A binder at this site on a DNA primase from Oscillospiraceae faced two kinds of chemistry. One side offered strands bearing aromatic and aliphatic side chains next to bare glycines, while the other offered helices carrying both positive and negative charges. A nanobody had to cover the greasy surface and satisfy the polar groups in a single orientation. All structures and binding effects described here were computed, and none has been tested by experiment.

Target sequence: MYRHYPEELIEEIRISNDILSVVGEYVKLERKGKNYFGLCPFHSEKTPSFSVDPSKQLYYCFGCGKGGSVIQFVMDAENLDYIEAIKLLAERARIQLPEGSSEEERNIARKSRSF

Starting nanobody: EVQLQESGGGLVQAGGSLRLSCAASGRTSLIFAVGWFRQAPGKEREFVAEINLYPGQTYYADSVKGRFTISRDNAKNTVYLQMNSLKPEDTAVYYCAAKDIDYPEYGYWGQGTQVTVSS

Modelled complex:
Amino acid sequence: MYRHYPEELIEEIRISNDILSVVGEYVKLERKGKNYFGLCPFHSEKTPSFSVDPSKQLYYCFGCGKGGSVIQFVMDAENLDYIEAIKLLAERARIQLPEGSSEEERNIARKSRSF
Amino acid sequence: EVQLQESGGGLVQAGGSLRLSCAASGRTSLIFAVGWFRQAPGKEREFVAEINLYPGQTYYADSVKGRFTISRDNAKNTVYLQMNSLKPEDTAVYYCAAKDIDYPEYGYWGQGTQVTVSS
């Protein structure tokens, strides 16, 4: 069971991590019309089928069917669970999370600093 | 928070048709995908169909391809399952479910609607 952060805080974290900026660290994206395309980082392919819509802040891969927000992208790209991805993106955006004393939270903070 | 409500179930003769509705309320801007699942007595819940709200891609279980069509009406926050050429094997409780944009699993579920196909 994942720790429940306030929905407003999750939204702030999502909005503060532009999906083009984050995805661009993993995928060479090229603009085609209103969207961006590249090779999917989650499966092997020769033809770009990974799309990013910057107006919706969503990605979708027509090849493997993975899609979602920047939070879900980071979960897959870094092999993190939901809470770990939220903490990584909060740190990236310099957003303070509610105080926690768990060893897991401290270890995640050390890991995200190595980026 | 998202709430889902199914409707449109009922009793129908084999070869007949039904249209199920899944009305979404609450923070519907958080919905990435809506799917239909079904569970017959004594069996595990199985995937039927899914529609991604971006980019609009649809997916179907092999057992329903060509007979069932999933669609959406964004203005009404409603997803439909048109079920044609119904068979007794389609008898089940049908559930709609939603994935949010932040998490890859279905986290929101309706209460289910019964579909019974008589031979």
């Amino acid at each position: 069971m994942y720790r429940h952060y306030p929905e407003e805080l999750i939204e702030e974290i999502r909005i503060s991590n532009d999906i083009l900026s984050v995805v661009g660290e993993y995928v060479k994206l090229e603009r085609k019309g209103k969207n961006y395309f590249g090779l999917c980082p989650f499966h092997s392919e020769k033809t770009p089928s990974f799309s990013v819509d910057p107006s919706k802040q969503l990605y979708y891969c027509f090849g493997c069917g993975k899609g979602g927000s920047v939070i879900q992208f980071v979960m897959d790209a870094e092999n993190l669970d939901y809470i770990e991805a939220i903490k990584l993106l909060a740190e990236r955006a310099r957003i303070q999370l509610p105080e926690g004393s768990s060893e897991e939270e401290r270890n995640i903070a050390r890991k995200s600093r190595s980026f | 928070e998202v709430q889902l409500q199914e409707s449109g179930g009922g009793l129908v003769q084999a070869g007949g048709s039904l249209r199920l509705s899944c009305a979404a309320s609450g923070r519907t801007s958080l919905i990435f995908a809506v799917g239909w699942f079904r569970q017959a007595p004594g069996k595990e819940r199985e995937f039927v169909a899914e529609i991604n709200l971006y980019p609009g891609q649809t997916y179907y279980a092999d057992s329903v391809k060509g007979r069932f069509t999933i669609s959406r009406d964004n203005a009404k926050n409603t997803v439909y399952l048109q079920m044609n050429s119904l068979k007794p094997e389609d008898t089940a409780v049908y559930y709609c479910a939603a994935k949010d944009i932040d998490y890859p699993e279905y986290g929101y579920w309706g209460q289910g609607t019964q579909v019974t196909v008589s031979s």

Residues are numbered sequentially along each chain, without an antibody numbering scheme. Each mutant was built on the running best, initially the starting nanobody, and compared with it.

The first mutant combined F32I in CDR1 with D100I in CDR3. F32 had lain against target L58, G67 and G68, while D100 only grazed target Q72. Taken together, the replacements appeared to strongly disfavor binding in the prediction. No reliable bound structure emerged. A β-branched isoleucine may have fitted poorly over the glycines, but the lost aspartate could also have been responsible.

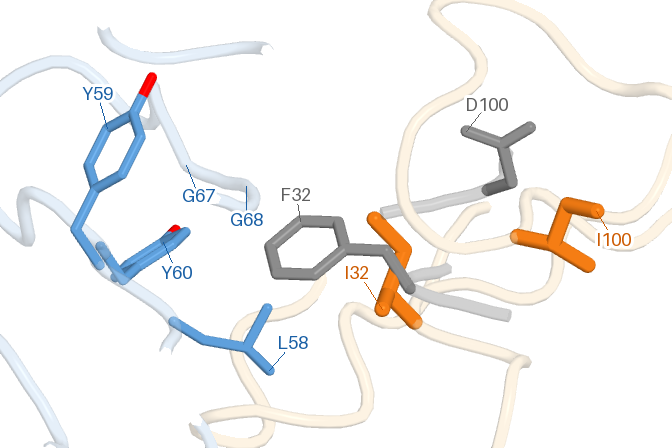
F32I and D100I near target L58, Y60, G67 and G68, with old side chains in gray, new ones in orange and target residues in blue. In every panel, a dashed line is a polar contact in that particular model; the text follows the consensus of the predictions, so the two can differ.

N52R, Y54G and P55G all fell in CDR2. N52 had brushed target Y60, and P55 had rested on target Y60 and F62. Y54 had hydrogen-bonded to target N35 and S51 while packing against D53, K56, L58, Y59 and Y60. In terms of predicted binding, this was a large step backward, and the complex could not be modeled with confidence. The glycines probably removed both contact surface and loop stiffness.

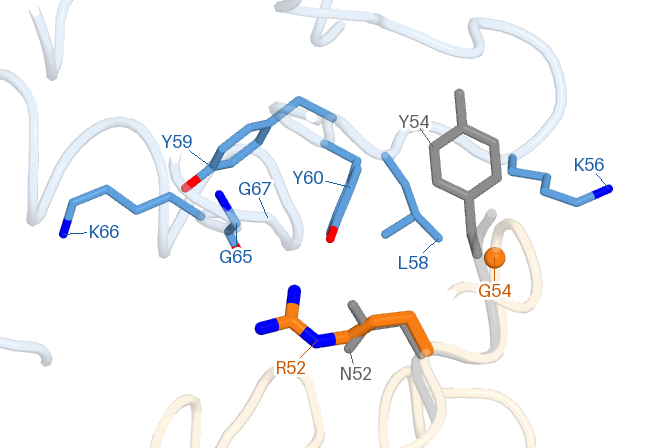
Y54G and N52R, laid onto the earlier design's pose, near target K56, L58, Y60 and G65.

Another mutant joined Y54W and Y59N in CDR2 to Y103F in CDR3. Y54 had the contacts just described, binder Y59 had hydrogen-bonded to target Y60, and Y103 had packed against target Y2, M75 and Y82. Against the target, this variant was predicted to perform better than the running best, and all three replacements were carried forward. W54 gave up the tyrosine's hydrogen bonds but covered the same stretch and lay against target S51. N59 hardly reached target Y60, and F103 kept only target Y82. The broad indole plausibly suited the strand surface, although its contribution was not isolated.

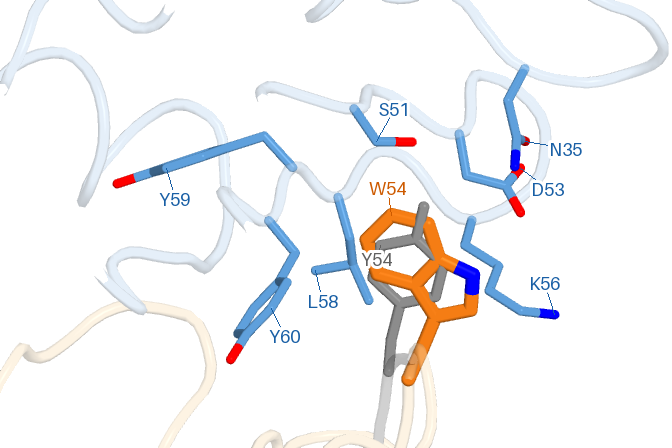
Y54W beside target N35, S51, D53, K56, L58 and Y60.

F32P came paired with N52T. In the new running best, F32 touched target L58, Y60, G67 and G68, and N52 both packed against and hydrogen-bonded to target Y60. Predicted affinity decreased sharply. Neither new residue held a lasting contact, and distant interactions disappeared too, including hydrogen bonds from binder I101 and D102 to target S69. Losing support on the strands may have unseated CDR3.

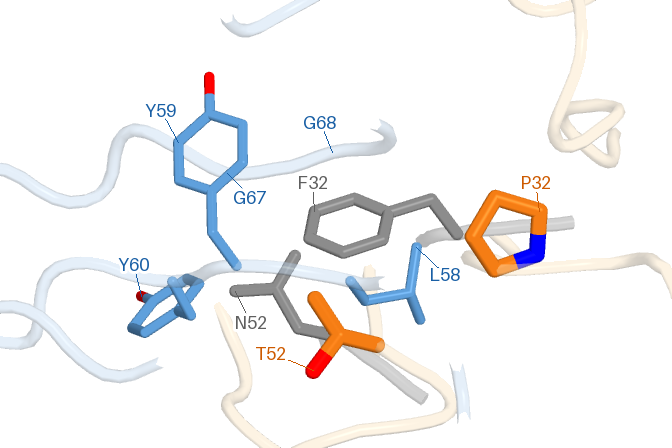
F32P and N52T near target L58, Y60, G67 and G68.

D102N and P104K altered CDR3. D102 had formed a salt bridge with target R14, hydrogen-bonded to S69 and packed against I71, while P104 sat on target Q72. As a pair, they appeared to weigh heavily against binding in the model. N102 still hydrogen-bonded to target R14 but now lay against I10 and E11, and K104 met target M75. Binder I101 lost its backbone pairing with target S69, and binder D100 came near the like-charged target E7. A neutral amide probably could not hold the loop as the carboxylate had, though the proline was gone as well.

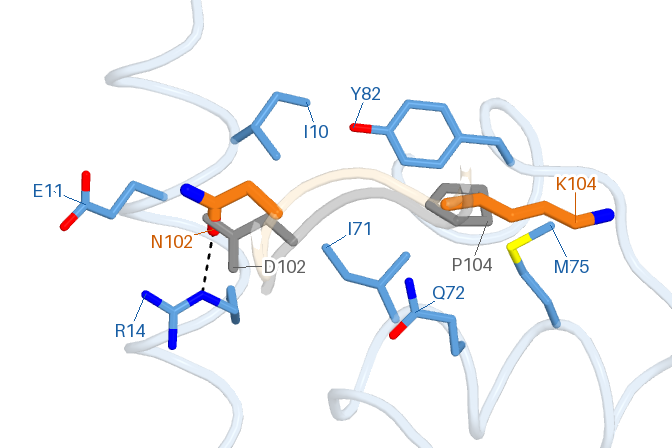
D102N and P104K, with the old binder laid onto the new pose, near target I10, E11, R14, Q72 and M75.

P55I and D102Q replaced the proline on target Y60 and F62 and the aspartate that bridged to target R14. For computed binding, this was a major setback relative to the running best. The model found no convincing placement. Glutamine is longer than aspartate and uncharged, and isoleucine lacks proline's backbone constraint, so both sides of the interface may have suffered.

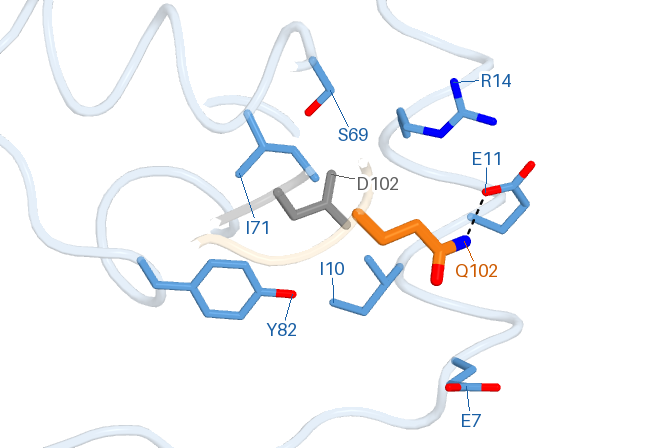
D102Q among target E11, R14, S69 and I71.

R27S in CDR1 accompanied N52R. R27 had packed against target E7 and formed a salt bridge with it, while N52 held its hydrogen bond to target Y60. The variant was predicted to perform far worse than the running best. S27 made no stable contact. R52 lay on target Y60 and reached the backbone of G65, but binder I101 again lost its backbone pairing with target S69. The new hydrogen bond apparently could not offset the missing salt bridge and the disturbance elsewhere.

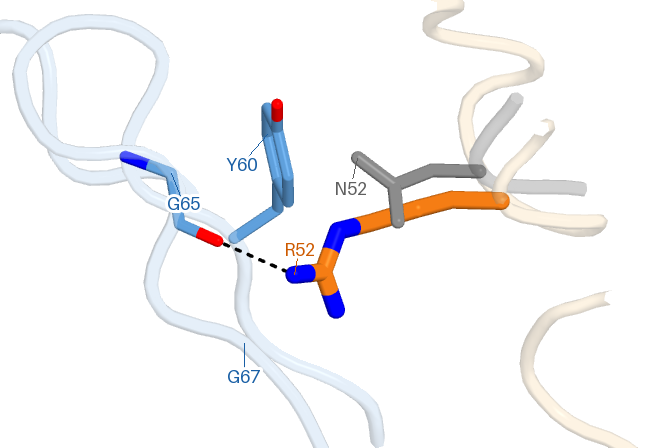
N52R beside target Y60, G65 and G67.

L30F, W54L and P55T were made together. L30, in CDR1, had only skimmed target E7 and R14, whereas W54 spread across the target strands and P55 met target Y60 and F62. Expected affinity fell steeply, and no trustworthy complex was obtained. Leucine likely covered too little of the surface under the indole, but either accompanying replacement could have contributed.

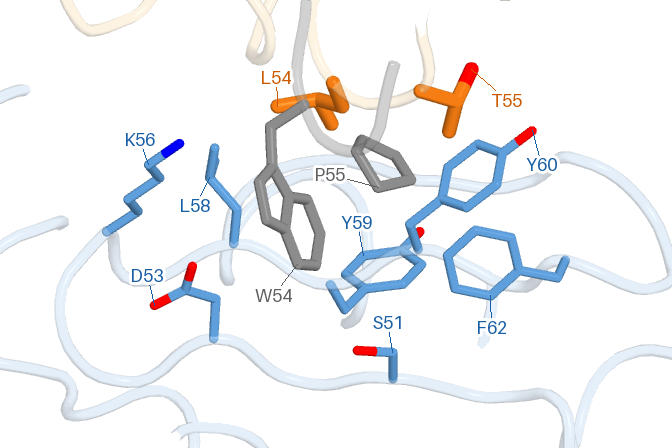
W54L and P55T near target D53, K56, L58, Y60 and F62.

L30I, I101L and Y108F were chemically conservative. L30 was at the fringe, and Y108 in CDR3 had no persistent contact. I101 packed against target R14, L58 and S69 and hydrogen-bonded to S69 through its backbone. Considered as a set, the replacements appeared to disfavor predicted binding. L101 kept the hydrogen bonds and its contact with target R14 but no longer packed on L58 or S69, while I30 and F108 stayed clear of the target. This suggested that the shape of isoleucine mattered at position 101, beyond its hydrophobicity.

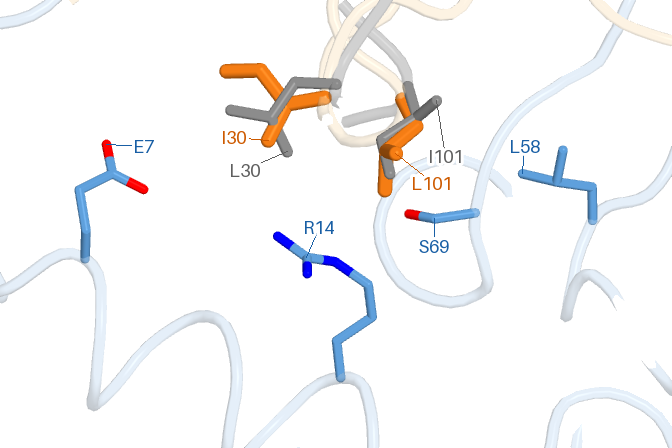
I101L and L30I near target E7, R14, L58 and S69.

R27Y and I101G exchanged the arginine paired with target E7 and the isoleucine lying among target R14, L58 and S69. In terms of modeled binding, the mutant was a step backward. Y27 found no steady partner, and G101 retained the backbone hydrogen bonds to target S69 without any packing. Those bonds evidently needed no side chain, so the cost probably came from lost packing, the lost salt bridge or both.

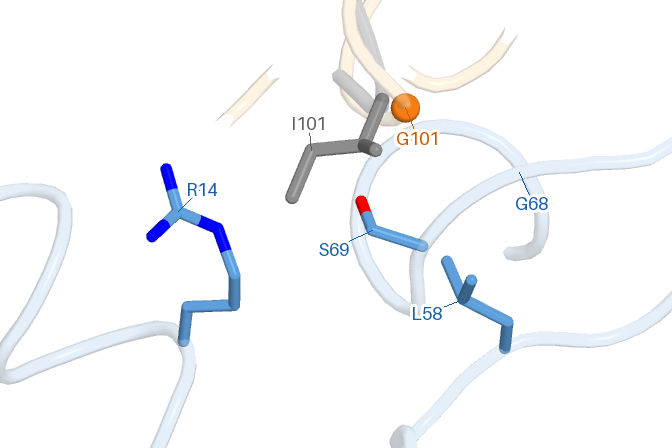
I101G near target R14, L58, G68 and S69.

W54F and F103Y changed the indole on the target strands and the ring against target Y82. This variant was predicted to perform worse than the running best. F54 touched only target K56 and L58, whereas the restored Y103 kept target Y82 and added M1 and R3. The shrunken footprint at position 54 was the likelier cause, since phenylalanine offers neither tryptophan's area nor tyrosine's hydroxyl.

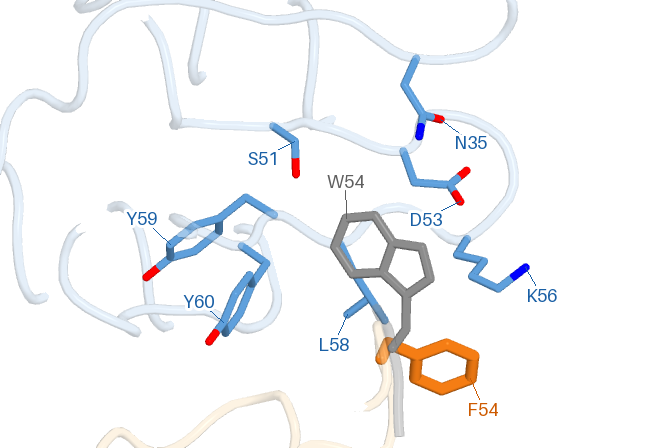
W54F beside target S51, D53, K56, L58 and Y60.

F32L and N52Y replaced two residues that shared target Y60. F32 also covered target L58, G67 and G68, and N52 supplied a hydrogen bond. With the running best as reference, predicted affinity increased, and both replacements were carried forward. L32 kept target L58 and G68, while Y52 packed against target Y60 without the hydrogen bond. A smaller residue at 32 may have complemented a larger ring at 52, but neither was tried alone.

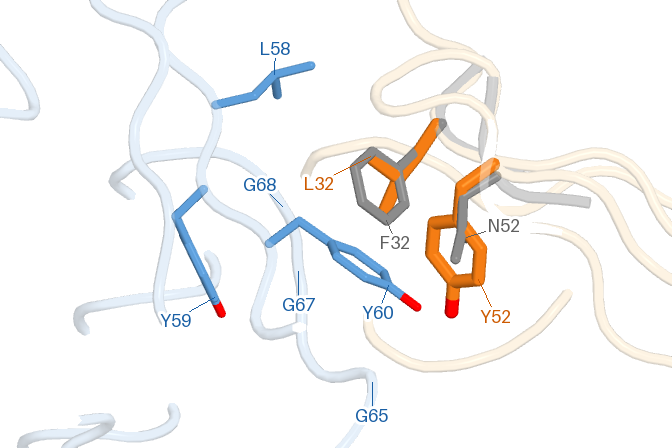
F32L and N52Y near target L58, Y60, G67 and G68.

L32W and D100E then enlarged the leucine on target L58 and G68 and the aspartate that now touched target M1. Together they appeared to be strongly unfavorable for computed binding. W32 lay on target Y60, G67 and G68, and E100 gained a salt bridge with target R3. However, binder I101 came away from target R14 and L58, and binder W54 from target S51. The bulky indole may have pushed other residues out of position, outweighing the added charge pair.

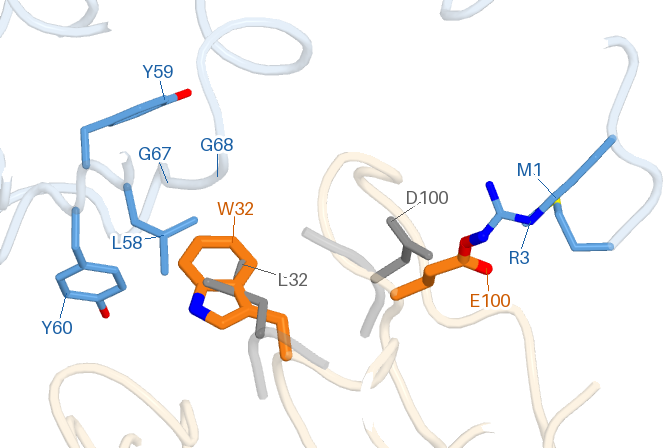
L32W and D100E near target M1, R3, L58, Y60 and G68.

L32R, I101V and D102S changed the leucine on target L58 and G68, the isoleucine paired with target S69, and the aspartate facing target R14. For predicted binding, this was a large loss. The nanobody shifted on the target. R32 hydrogen-bonded to the backbone of target G67, V101 lost the backbone-to-backbone bond with target S69, and S102 kept a hydrogen bond to target R14 but no salt bridge. Binder E1 and D100 both approached target E7, probably adding repulsion.

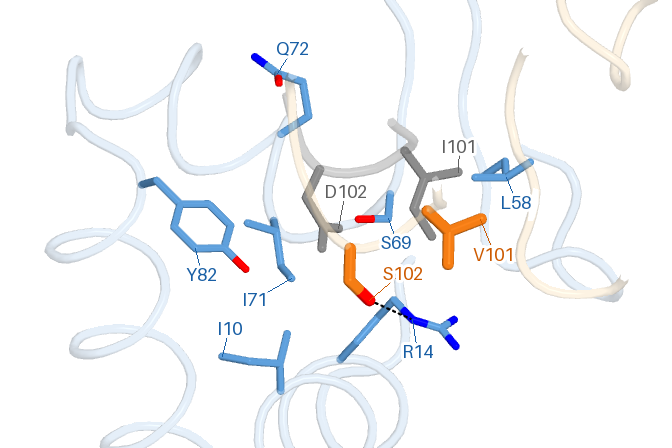
D102S and I101V near target R14, L58, S69 and Y82.

D102T and P104Q removed the charge opposite target R14 and the proline on target Q72. In the model, the variant performed much worse than the running best. The binder moved again, placing T102 against target I10 and E11 while Q104 hydrogen-bonded to target S69, and binder I101 lost its backbone pairing. The resemblance to the earlier D102N and D102S mutants suggested that the aspartate helped fix the position of CDR3.

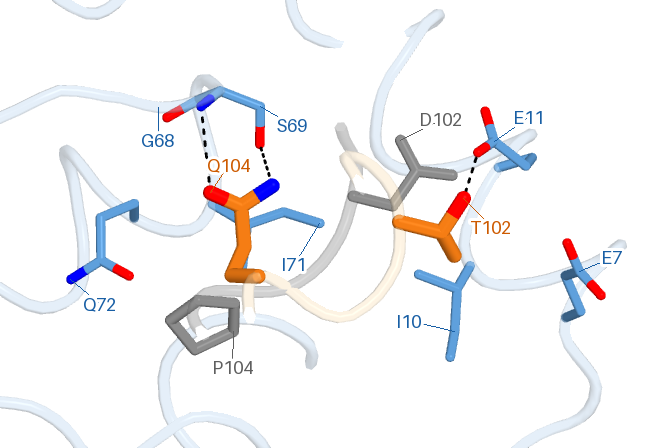
D102T and P104Q, with the old binder laid onto the new pose, near target I10, E11, S69, I71 and Q72.

Y52T and P104F replaced the rings resting on target Y60 and Q72, respectively. Modeled affinity dropped markedly. T52 scarcely reached target Y60, and F104 made only a backbone hydrogen bond to target Q72. Binder L32 also left target L58, and binder W54 lost a hydrogen bond that it had been making to target D53. Threonine was probably too short here, and removing the proline may have loosened CDR3.

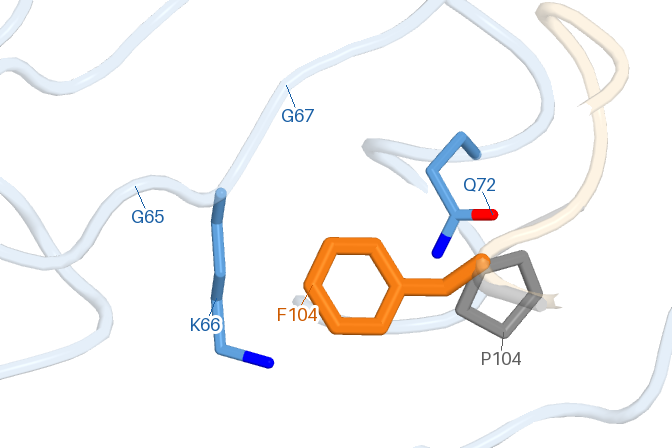
P104F near target G65, K66, G67 and Q72.

Y52H and P55L both concerned residues lying on target Y60, with P55 also touching F62. Jointly, they appeared to disfavor binding severely in the prediction. H52 made only marginal contact, and although L55 kept both of proline's partners, binder L32 lost target L58 and G68 and binder W54 lost target S51. The smaller ring at 52 or an altered CDR2 backbone may have misaligned the strand-facing surface.

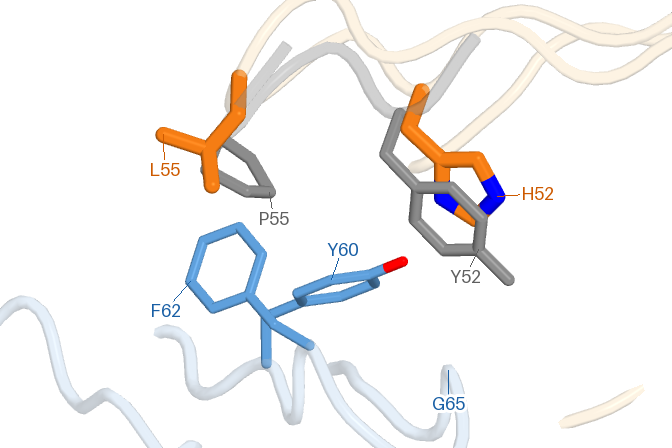
P55L and Y52H beside target Y60, F62 and G65.

The best design overall was the F32L and N52Y mutant, which also carried Y54W, Y59N and Y103F. It was predicted to bind better than the starting nanobody, with a confidently modeled interface.

Final nanobody: EVQLQESGGGLVQAGGSLRLSCAASGRTSLILAVGWFRQAPGKEREFVAEIYLWPGQTNYADSVKGRFTISRDNAKNTVYLQMNSLKPEDTAVYYCAAKDIDFPEYGYWGQGTQVTVSS

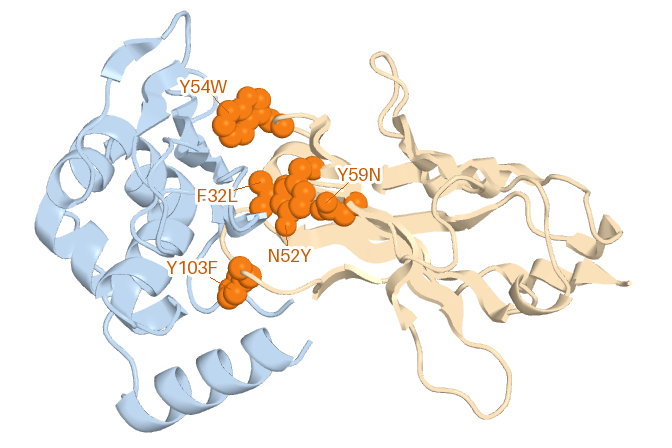
The whole final complex, with the target in pale blue, the binder in pale orange and side chains that differ from the start as orange spheres.

Because replacements always came in groups, preferences at single positions remain inferences. On the target's strands, the predictions favored a broad aromatic at binder position 54, preferably tryptophan, spanning target S51 to Y60. They also favored proline at 55 against target Y60 and F62, and tyrosine at 52 on target Y60 together with leucine at 32 over target L58 and G68. Toward the helices, they favored isoleucine at 101 with its backbone paired to target S69, aspartate at 102 opposite target R14, and arginine at 27 facing target E7 and E11. An aromatic at 103 against target Y82 and proline at 104 on target Q72 completed the interface.

The predictions argued against shrinking position 54, neutralizing 27 or 102, replacing either proline, or placing tryptophan, arginine, proline or isoleucine at 32. New hydrogen bonds and salt bridges did not make up for displacing these core contacts.